Sequence variation in a minibinder designed against arsenate reductase

The target was arsenate reductase from Flavobacteriaceae, with the sequence: MIVIYHNPDSKNSNSCLEILETSKHDTQKIKYQDKPLDAIKLQKIINILKISPLEIIRTNEPLWKEKFEHLIKSGVEFTDQEYIEIMIEHQELIERPIVINGQKAVIGKQSKKIFEISS

The starting minibinder had the sequence: MSEEEELEEEYESLPEEEKALVRKYSARAVEILGGERGSEKSSKIVAERARDLMMKYVIDLIKISSDPEFIEKRIKAMLEQMKRLKEESLQ

Modelled complex:
């Protein structure tokens, strides 16, 4: 079974959802407004993706630019746990879609390569 | 020992005059970088990291110079850079 964490307001997320629906894979859809990610689940996703938490952050969001971007540019270094806490508090910062099949995952613009994780 | 604990120990070892300088400019950095909202966890994280950034910067300057005019000039330049970066991010 494939799990998709999607954002209905995201073009990439909606495109990914359409691909999954036409592929006839069993798919569980999780909309972030209905079931926000918690820290444990987000940490597991980061571990599967094998990326830093910062790579999941939508840095084009107005909230990121207003509250966080200038700190990074000024030399602030947040810990991995702090990035996760920021994202949990501000769910719109988490890049979606996130597509998971067992121990394989894809995120964001690479979500269209979901057939590479279907086996 | 965490980097925060090491930084706090360095601060506590300073003469009072230097502690006052660190406190003054760490508070200024929090005002510039931290924004004014709210009791949320991310706001506390931002404030703490902004304070630590300036605290470390000031302590490092104190280690390399005993000239108070040089130290304050460099601190004020860093504060101006922080202001500029924040203004750029908001545009």
């Amino acid at each position: 079974m494939i799990v998709i964490y999607h954002n209905p307001d995201s073009k990439n997320s909606n495109s990914c959802l359409e691909i999954l629906e036409t592929s006839k894979h069993d798919t569980q859809k999780i909309k972030y407004q209905d079931k926000p990610l918690d820290a444990i689940k987000l940490q597991k996703i980061i571990n599967i993706l094998k990326i830093s938490p910062l790579e999941i952050i939508r840095t084009n969001e107005p909230l990121w630019k207003e509250k966080f971007e200038h700190l990074i540019k000024s030399g602030v270094e947040f810990t991995d746990q702090e990035y996760i806490e920021i994202m949990i508090e501000h769910q719109e910062l988490i890049e979606r879609p996130i597509v998971i099949n067992g121990q394989k995952a894809v995120i964001g613009k690479q979500s269209k390569k979901i057939f590479e994780i279907s086996s | 020992m965490s980097e925060e604990e090491e930084l706090e120990e360095e601060y506590e070892s300073l003469p009072e005059e230097e502690k006052a300088l660190v406190r003054k400019y760490s508070a200024r950095a929090v005002e510039i970088l931290g924004g004014e909202r709210g009791s949320e966890k991310s706001s506390k994280i931002v404030a703490e990291r902004a304070r630590d950034l300036m605290m470390k910067y000031v302590i490092d300057l104190i280690k390399i110079s005993s000239d108070p005019e040089f130290i304050e000039k460099r601190i004020k330049a860093m504060l101006e850079q922080m202001k500029r970066l924040k203004e750029e991010s908001l545009q």

All structures and effects described here were computed predictions, and none was confirmed by experiment.

1. The binder mutations L33N and S89D were predicted to impair binding, so the starting design remained the parent sequence. Leu33 had rested against target His70, Leu71 and Ser74, whereas Asn33 hydrogen-bonded to His70 and packed only against Leu71. Binder Asp89 formed a salt bridge with target Lys73 but lay near target Glu69, where repulsion may have offset that gain.

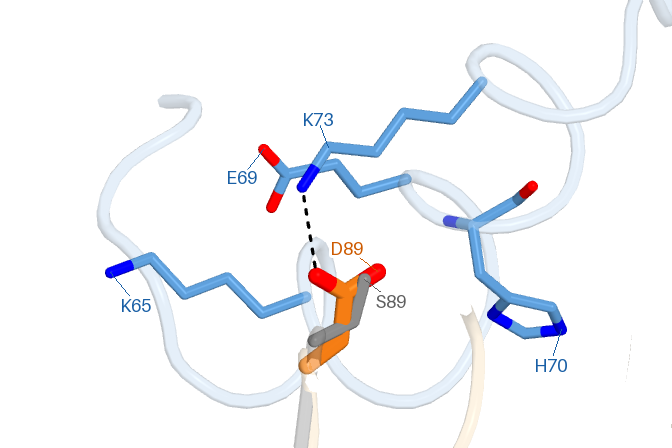
S89D beside target Lys65, Glu69, His70 and Lys73, with the old side chain in gray, the new in orange and target residues in blue. Each close-up shows one of several predicted models, with close polar atoms joined by dashes; the text counts only contacts that most of the models share.

2. With R37E and L53A, predicted binding went down, and the pair was discarded. Binder Arg37 had only grazed target Glu66, and Glu37 made no lasting contact. Binder Leu53 had covered target Ser74, Gly75 and Val76, while the shorter alanine scarcely reached Val76, a plausible source of the loss.

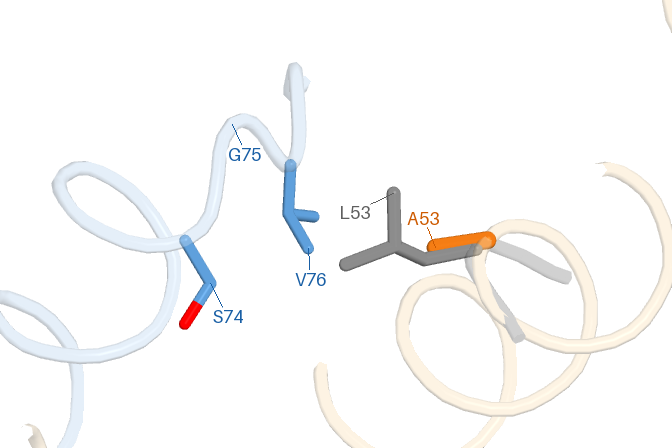
L53A beside target Ser74, Gly75 and Val76.

3. Against the parent sequence, the R37I and I45A variant lost heavily on predicted affinity and was rejected. It could not be placed reliably on the target. Binder Ile45 had packed against target Phe78 and Glu82, so truncating it may have removed important nonpolar surface, although the loop mutation could also have contributed.

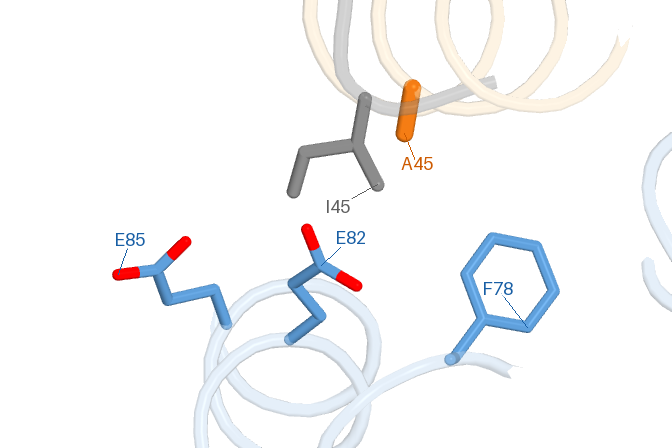
I45A overlaid on the parent pose, with target Phe78, Glu82 and Glu85.

4. I32R and M78A were predicted to impair binding severely and were not retained. Binder Ile32 had made no persistent target contact and Met78 had only brushed target Ser74, yet no dependable binding mode emerged. The contacts did not explain this; the two hydrophobic residues may have supported the binder's own fold.

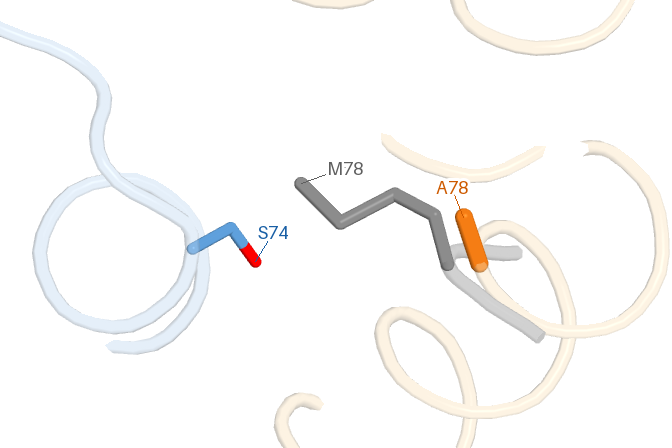
M78A beside target Ser74.

5. With A20R and K41P, modelled binding fell, leaving the parent sequence in place. Binder position 20 made no steady contact in either form. Proline touched target Glu89 but lacked the backbone hydrogen bond that binder Lys41 had made to it, as well as the packing against target Glu85. The bond from binder Ser43 to target Lys67 also disappeared, suggesting a disturbance at the start of helix 3.

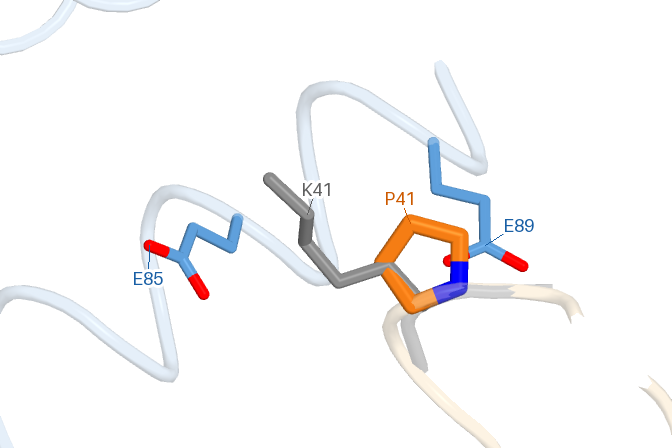
K41P beside target Glu85 and Glu89.

6. The V46F and A50F variant fell far behind the parent sequence in predicted affinity and was dropped. Binder Val46 had fitted against target Phe68 and Leu71, with Ala50 just reaching Leu71. No reliable complex was obtained, possibly because two aromatic rings were too bulky for this closely packed surface.

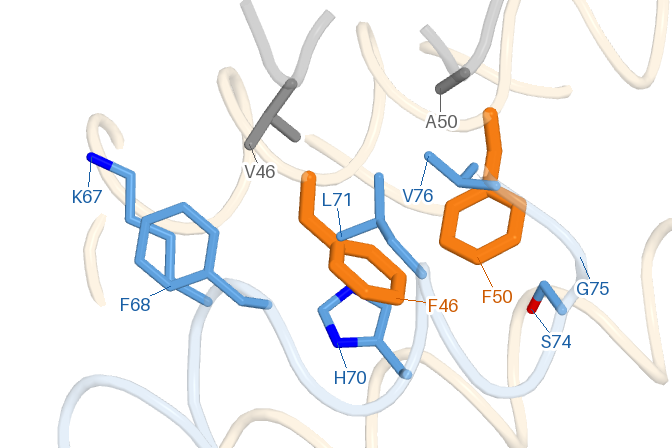
V46F and A50F overlaid on the parent pose, with target residues including Phe68, Leu71 and Val76.

7. E40L and L53D were expected to weaken binding greatly and were rejected. The variant's position on the target was uncertain. Leucine could not reproduce the salt bridge from binder Glu40 to target Lys67, and aspartate put a charge where binder Leu53 had met the target's Ser74 to Val76 segment. Either could have been responsible.

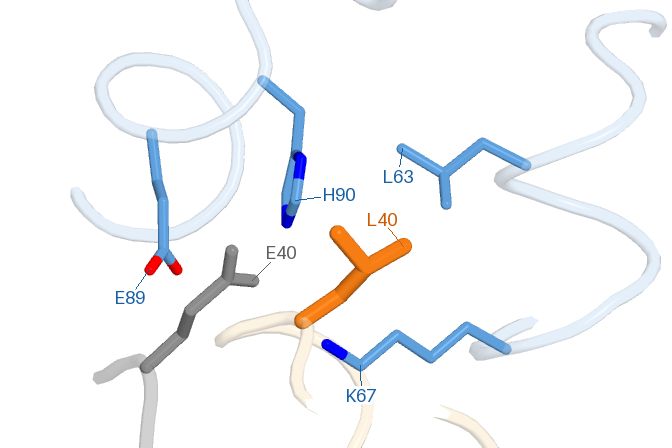
E40L overlaid on the parent pose, with target Leu63, Lys67, Glu89 and His90.

8. With K41T and S42T, computed binding declined, and neither was kept. Binder Thr41 only skimmed target Glu85 and Glu89, which lysine had engaged. Binder Ser42 had hydrogen-bonded to target Lys67, Glu89 and His90; threonine lost the Lys67 bond, and binder Glu40 lost its salt bridge to the same lysine. New bonds from the binder's loop apparently did not compensate.

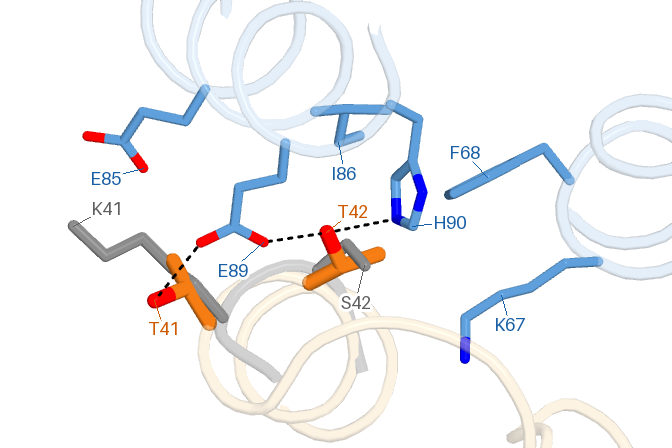
K41T and S42T amid target Lys67, Phe68, Glu85, Ile86, Glu89 and His90.

9. The L33R and K41R variant lost to the parent sequence by a wide margin in predicted affinity and was set aside. It had no well-defined placement. Lysine to arginine conserved charge, so the likelier cause was the long, charged replacement for binder Leu33, which had lain against target His70, Leu71 and Ser74.

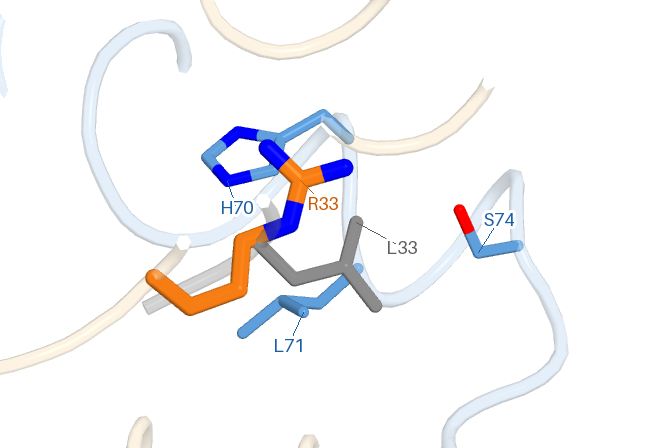
L33R beside target His70, Leu71 and Ser74.

10. E48R and L85I were predicted to improve binding, and this variant became the parent sequence. Binder Glu48 had made no stable contact, whereas Arg48 formed a salt bridge with target Glu82, already a partner of binder Arg49. Binder position 85 shifted its packing from target Lys73 and Ser74 to His70 and Lys73, and binder Ser89 settled against His70. Better charge complementarity was a plausible explanation, although the mutations were not tested separately.

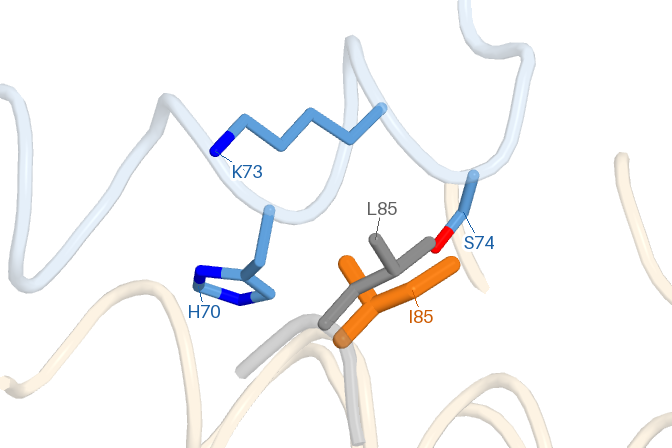
L85I beside target His70, Lys73 and Ser74.

11. With K41R and I85L, predicted binding stayed about level, and the parent sequence kept Lys41 and Ile85. Binder Arg41 reproduced lysine's contacts with target Glu85 and Glu89, while binder Leu85 returned to target Lys73 and Ser74. Unless the two effects cancelled, this suggested that Arg48 had supplied most of the preceding gain.

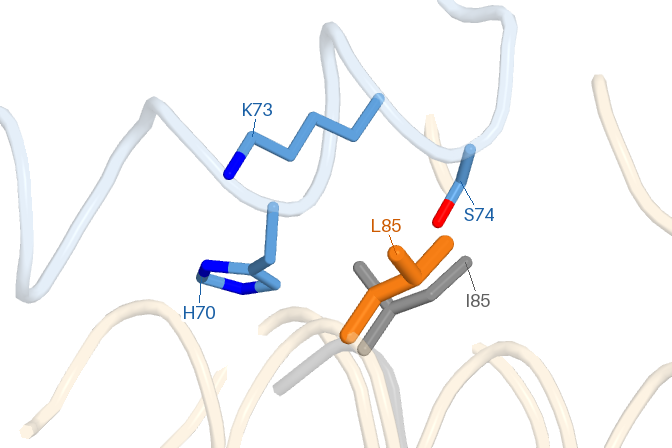
I85L beside target His70, Lys73 and Ser74.

12. Against the parent sequence, the S42A and R49E variant lost greatly on modelled affinity and was discarded. No trustworthy complex emerged. Alanine lacked the hydroxyl through which binder Ser42 had bonded to target Lys67, Glu89 and His90. Binder Arg49 had lain across target Val76 and Phe78 and paired with Glu82, which glutamate would be expected to repel.

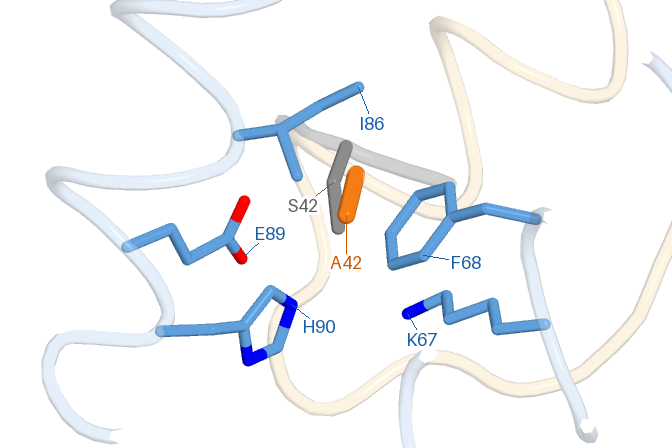
S42A overlaid on the parent pose, with target Lys67, Phe68, Ile86, Glu89 and His90.

13. L33N and A50G were predicted to strengthen binding, and both entered the parent sequence. Binder Asn33 preserved leucine's contacts with target His70 and Leu71, and Gly50, like alanine, hardly met Leu71. Elsewhere, binder Arg49 gained a hydrogen bond to the backbone of target Glu77 and binder Ile85 reached target Ser74, while binder Lys41 stopped packing against target Glu85. Since L33N had accompanied a loss in variant 1, glycine may have helped by letting helix 3 settle differently.

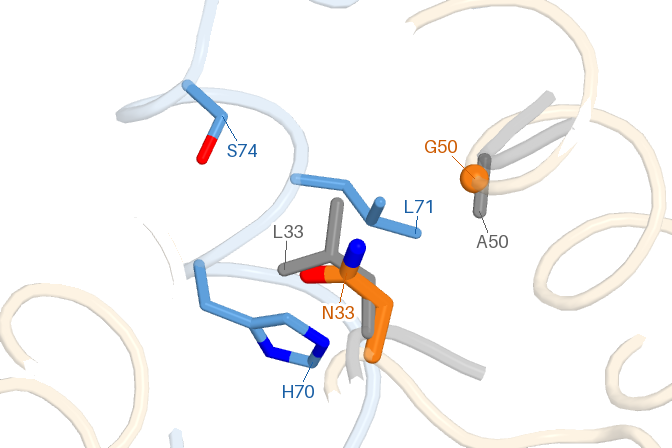
L33N and A50G beside target His70, Leu71 and Ser74.

14. With K41R and G50A, predicted binding went down, so the parent sequence stood. Contacts at both mutated positions were unchanged, but binder Arg49 lost its bond to the backbone of target Glu77, and binder Ser89 no longer packed against target Glu69. As K41R had appeared tolerable in variant 11, this pointed to an indirect benefit from Gly50.

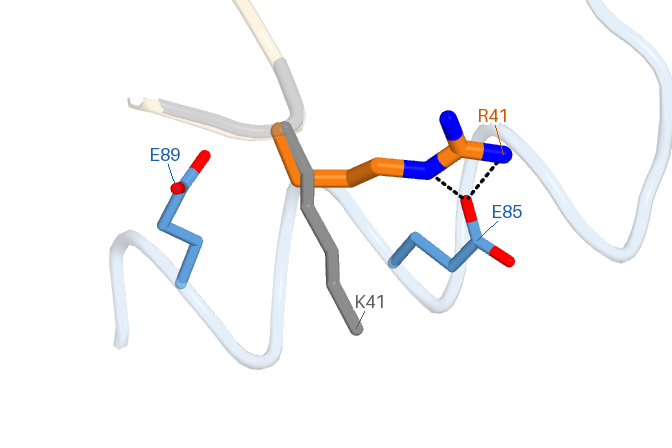
K41R beside target Glu85 and Glu89.

15. The S42T and M82Y variant trailed the parent sequence in computed affinity and was not adopted. Binder Tyr82 spread across target His70, Leu71 and Ser74, where methionine had only grazed Ser74, but binder Asn33 lost its packing there. Binder Thr42 kept the hydrogen bond to target His90 and lost those to Lys67 and Glu89. As in variant 8, the added methyl group seemed to disturb this polar network.

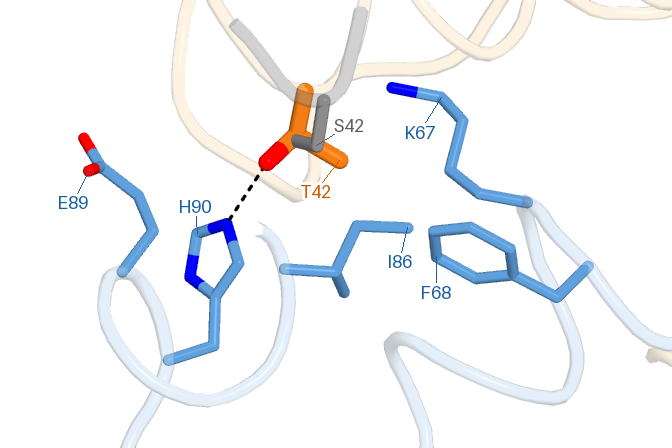
S42T amid target Lys67, Phe68, Ile86, Glu89 and His90.

16. N33L and V46A were predicted to impair binding and were not carried forward. Binder Leu33 made the same contacts as asparagine, whereas Ala46 scarcely reached target Phe68 and Leu71, against which valine had packed. The bonds from binder Ser42 to target Lys67 and from binder Arg49 to target Glu77 also vanished, suggesting that valine helped to seat helix 3.

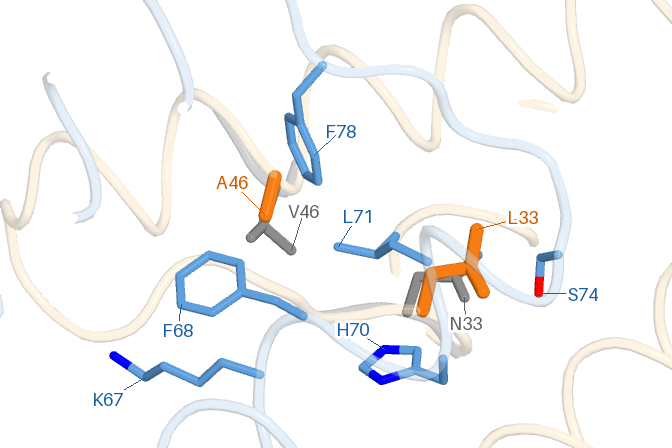
N33L and V46A beside target Lys67, Phe68, His70, Leu71, Ser74 and Phe78.

17. With S42L and S89W, modelled binding dropped sharply, and the pair was rejected. The binder had no reliable position on the target. Leucine could not supply the side-chain hydrogen bonds of binder Ser42, and tryptophan may have been too large where binder Ser89 had rested against target Glu69 and His70.

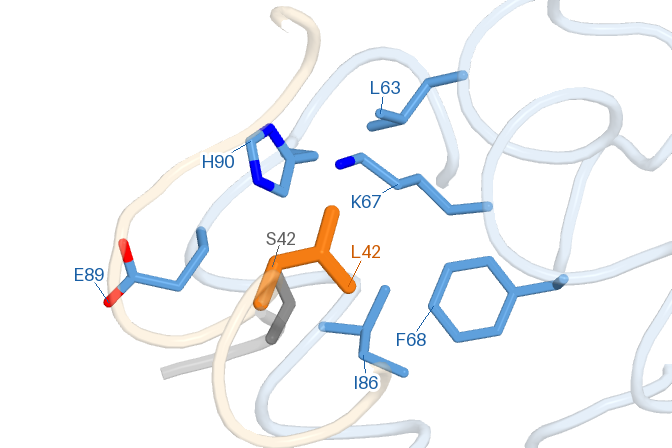
S42L overlaid on the parent pose, with target residues including Lys67, Phe68, Glu89 and His90.

18. Against the parent sequence, the N33D and L90H variant lost heavily on predicted affinity and was dropped. Binder His90 packed against target Glu66 as leucine had. Binder Asp33 hydrogen-bonded to target His70 but lacked asparagine's backbone bond to it and its packing against His70 and Leu71. Binder Ile85 and Ser89 also lost their packing against target Ser74 and His70, respectively. The cost of partly burying a charge may have accounted for the loss.

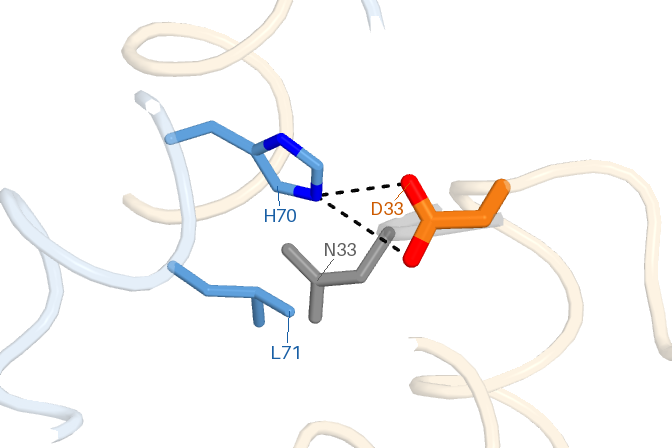
N33D beside target His70 and Leu71.

The best design overall was variant 13, carrying L33N, E48R, A50G and L85I. Its interface was modelled with confidence, and its predicted binding was far better than that of the starting design. Its sequence was: MSEEEELEEEYESLPEEEKALVRKYSARAVEINGGERGSEKSSKIVARRGRDLMMKYVIDLIKISSDPEFIEKRIKAMLEQMKRIKEESLQ

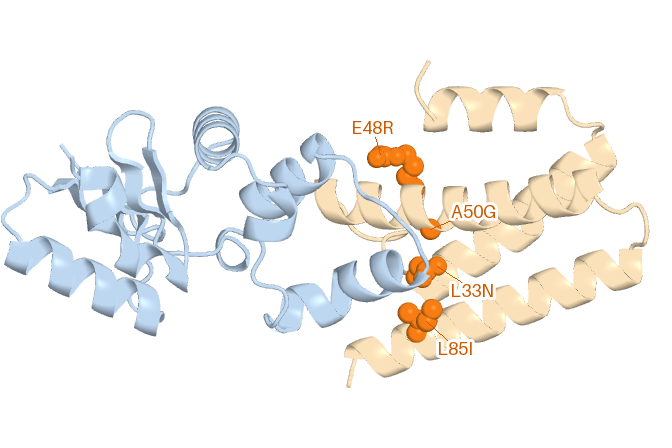
The final complex, with the target in pale blue, the binder in pale orange and side chains that differ from the start as orange spheres.

Because mutations were made in pairs, the preferences of individual positions remained inferences. The predictions favored an interface carried mainly by binder helix 3. At its start, they favored a small hydroxyl side chain, Ser42, bonded to target Lys67, Glu89 and His90, with binder Glu40 and Ser43 also engaging Lys67. Further along, they favored the aliphatic Ile45, Val46 and Leu53 against the target's nonpolar Phe68, Leu71, Val76 and Phe78, together with glycine at binder position 50 and arginines at 48 and 49 facing target Glu82. On the flank, an uncharged residue at binder position 33 and isoleucine or leucine at 85 suited the target surface from His70 to Ser74.

The predictions disfavored variants that replaced binder Ser42, shortened the aliphatic residues of helix 3 to alanine, put aromatic rings at 46 and 50, introduced charge at 33 or 53, reversed the charge at 49 or placed proline at 41. They also argued for preserving binder Ile32 and Met78, hydrophobic residues that may have mattered despite making little or no contact with the target.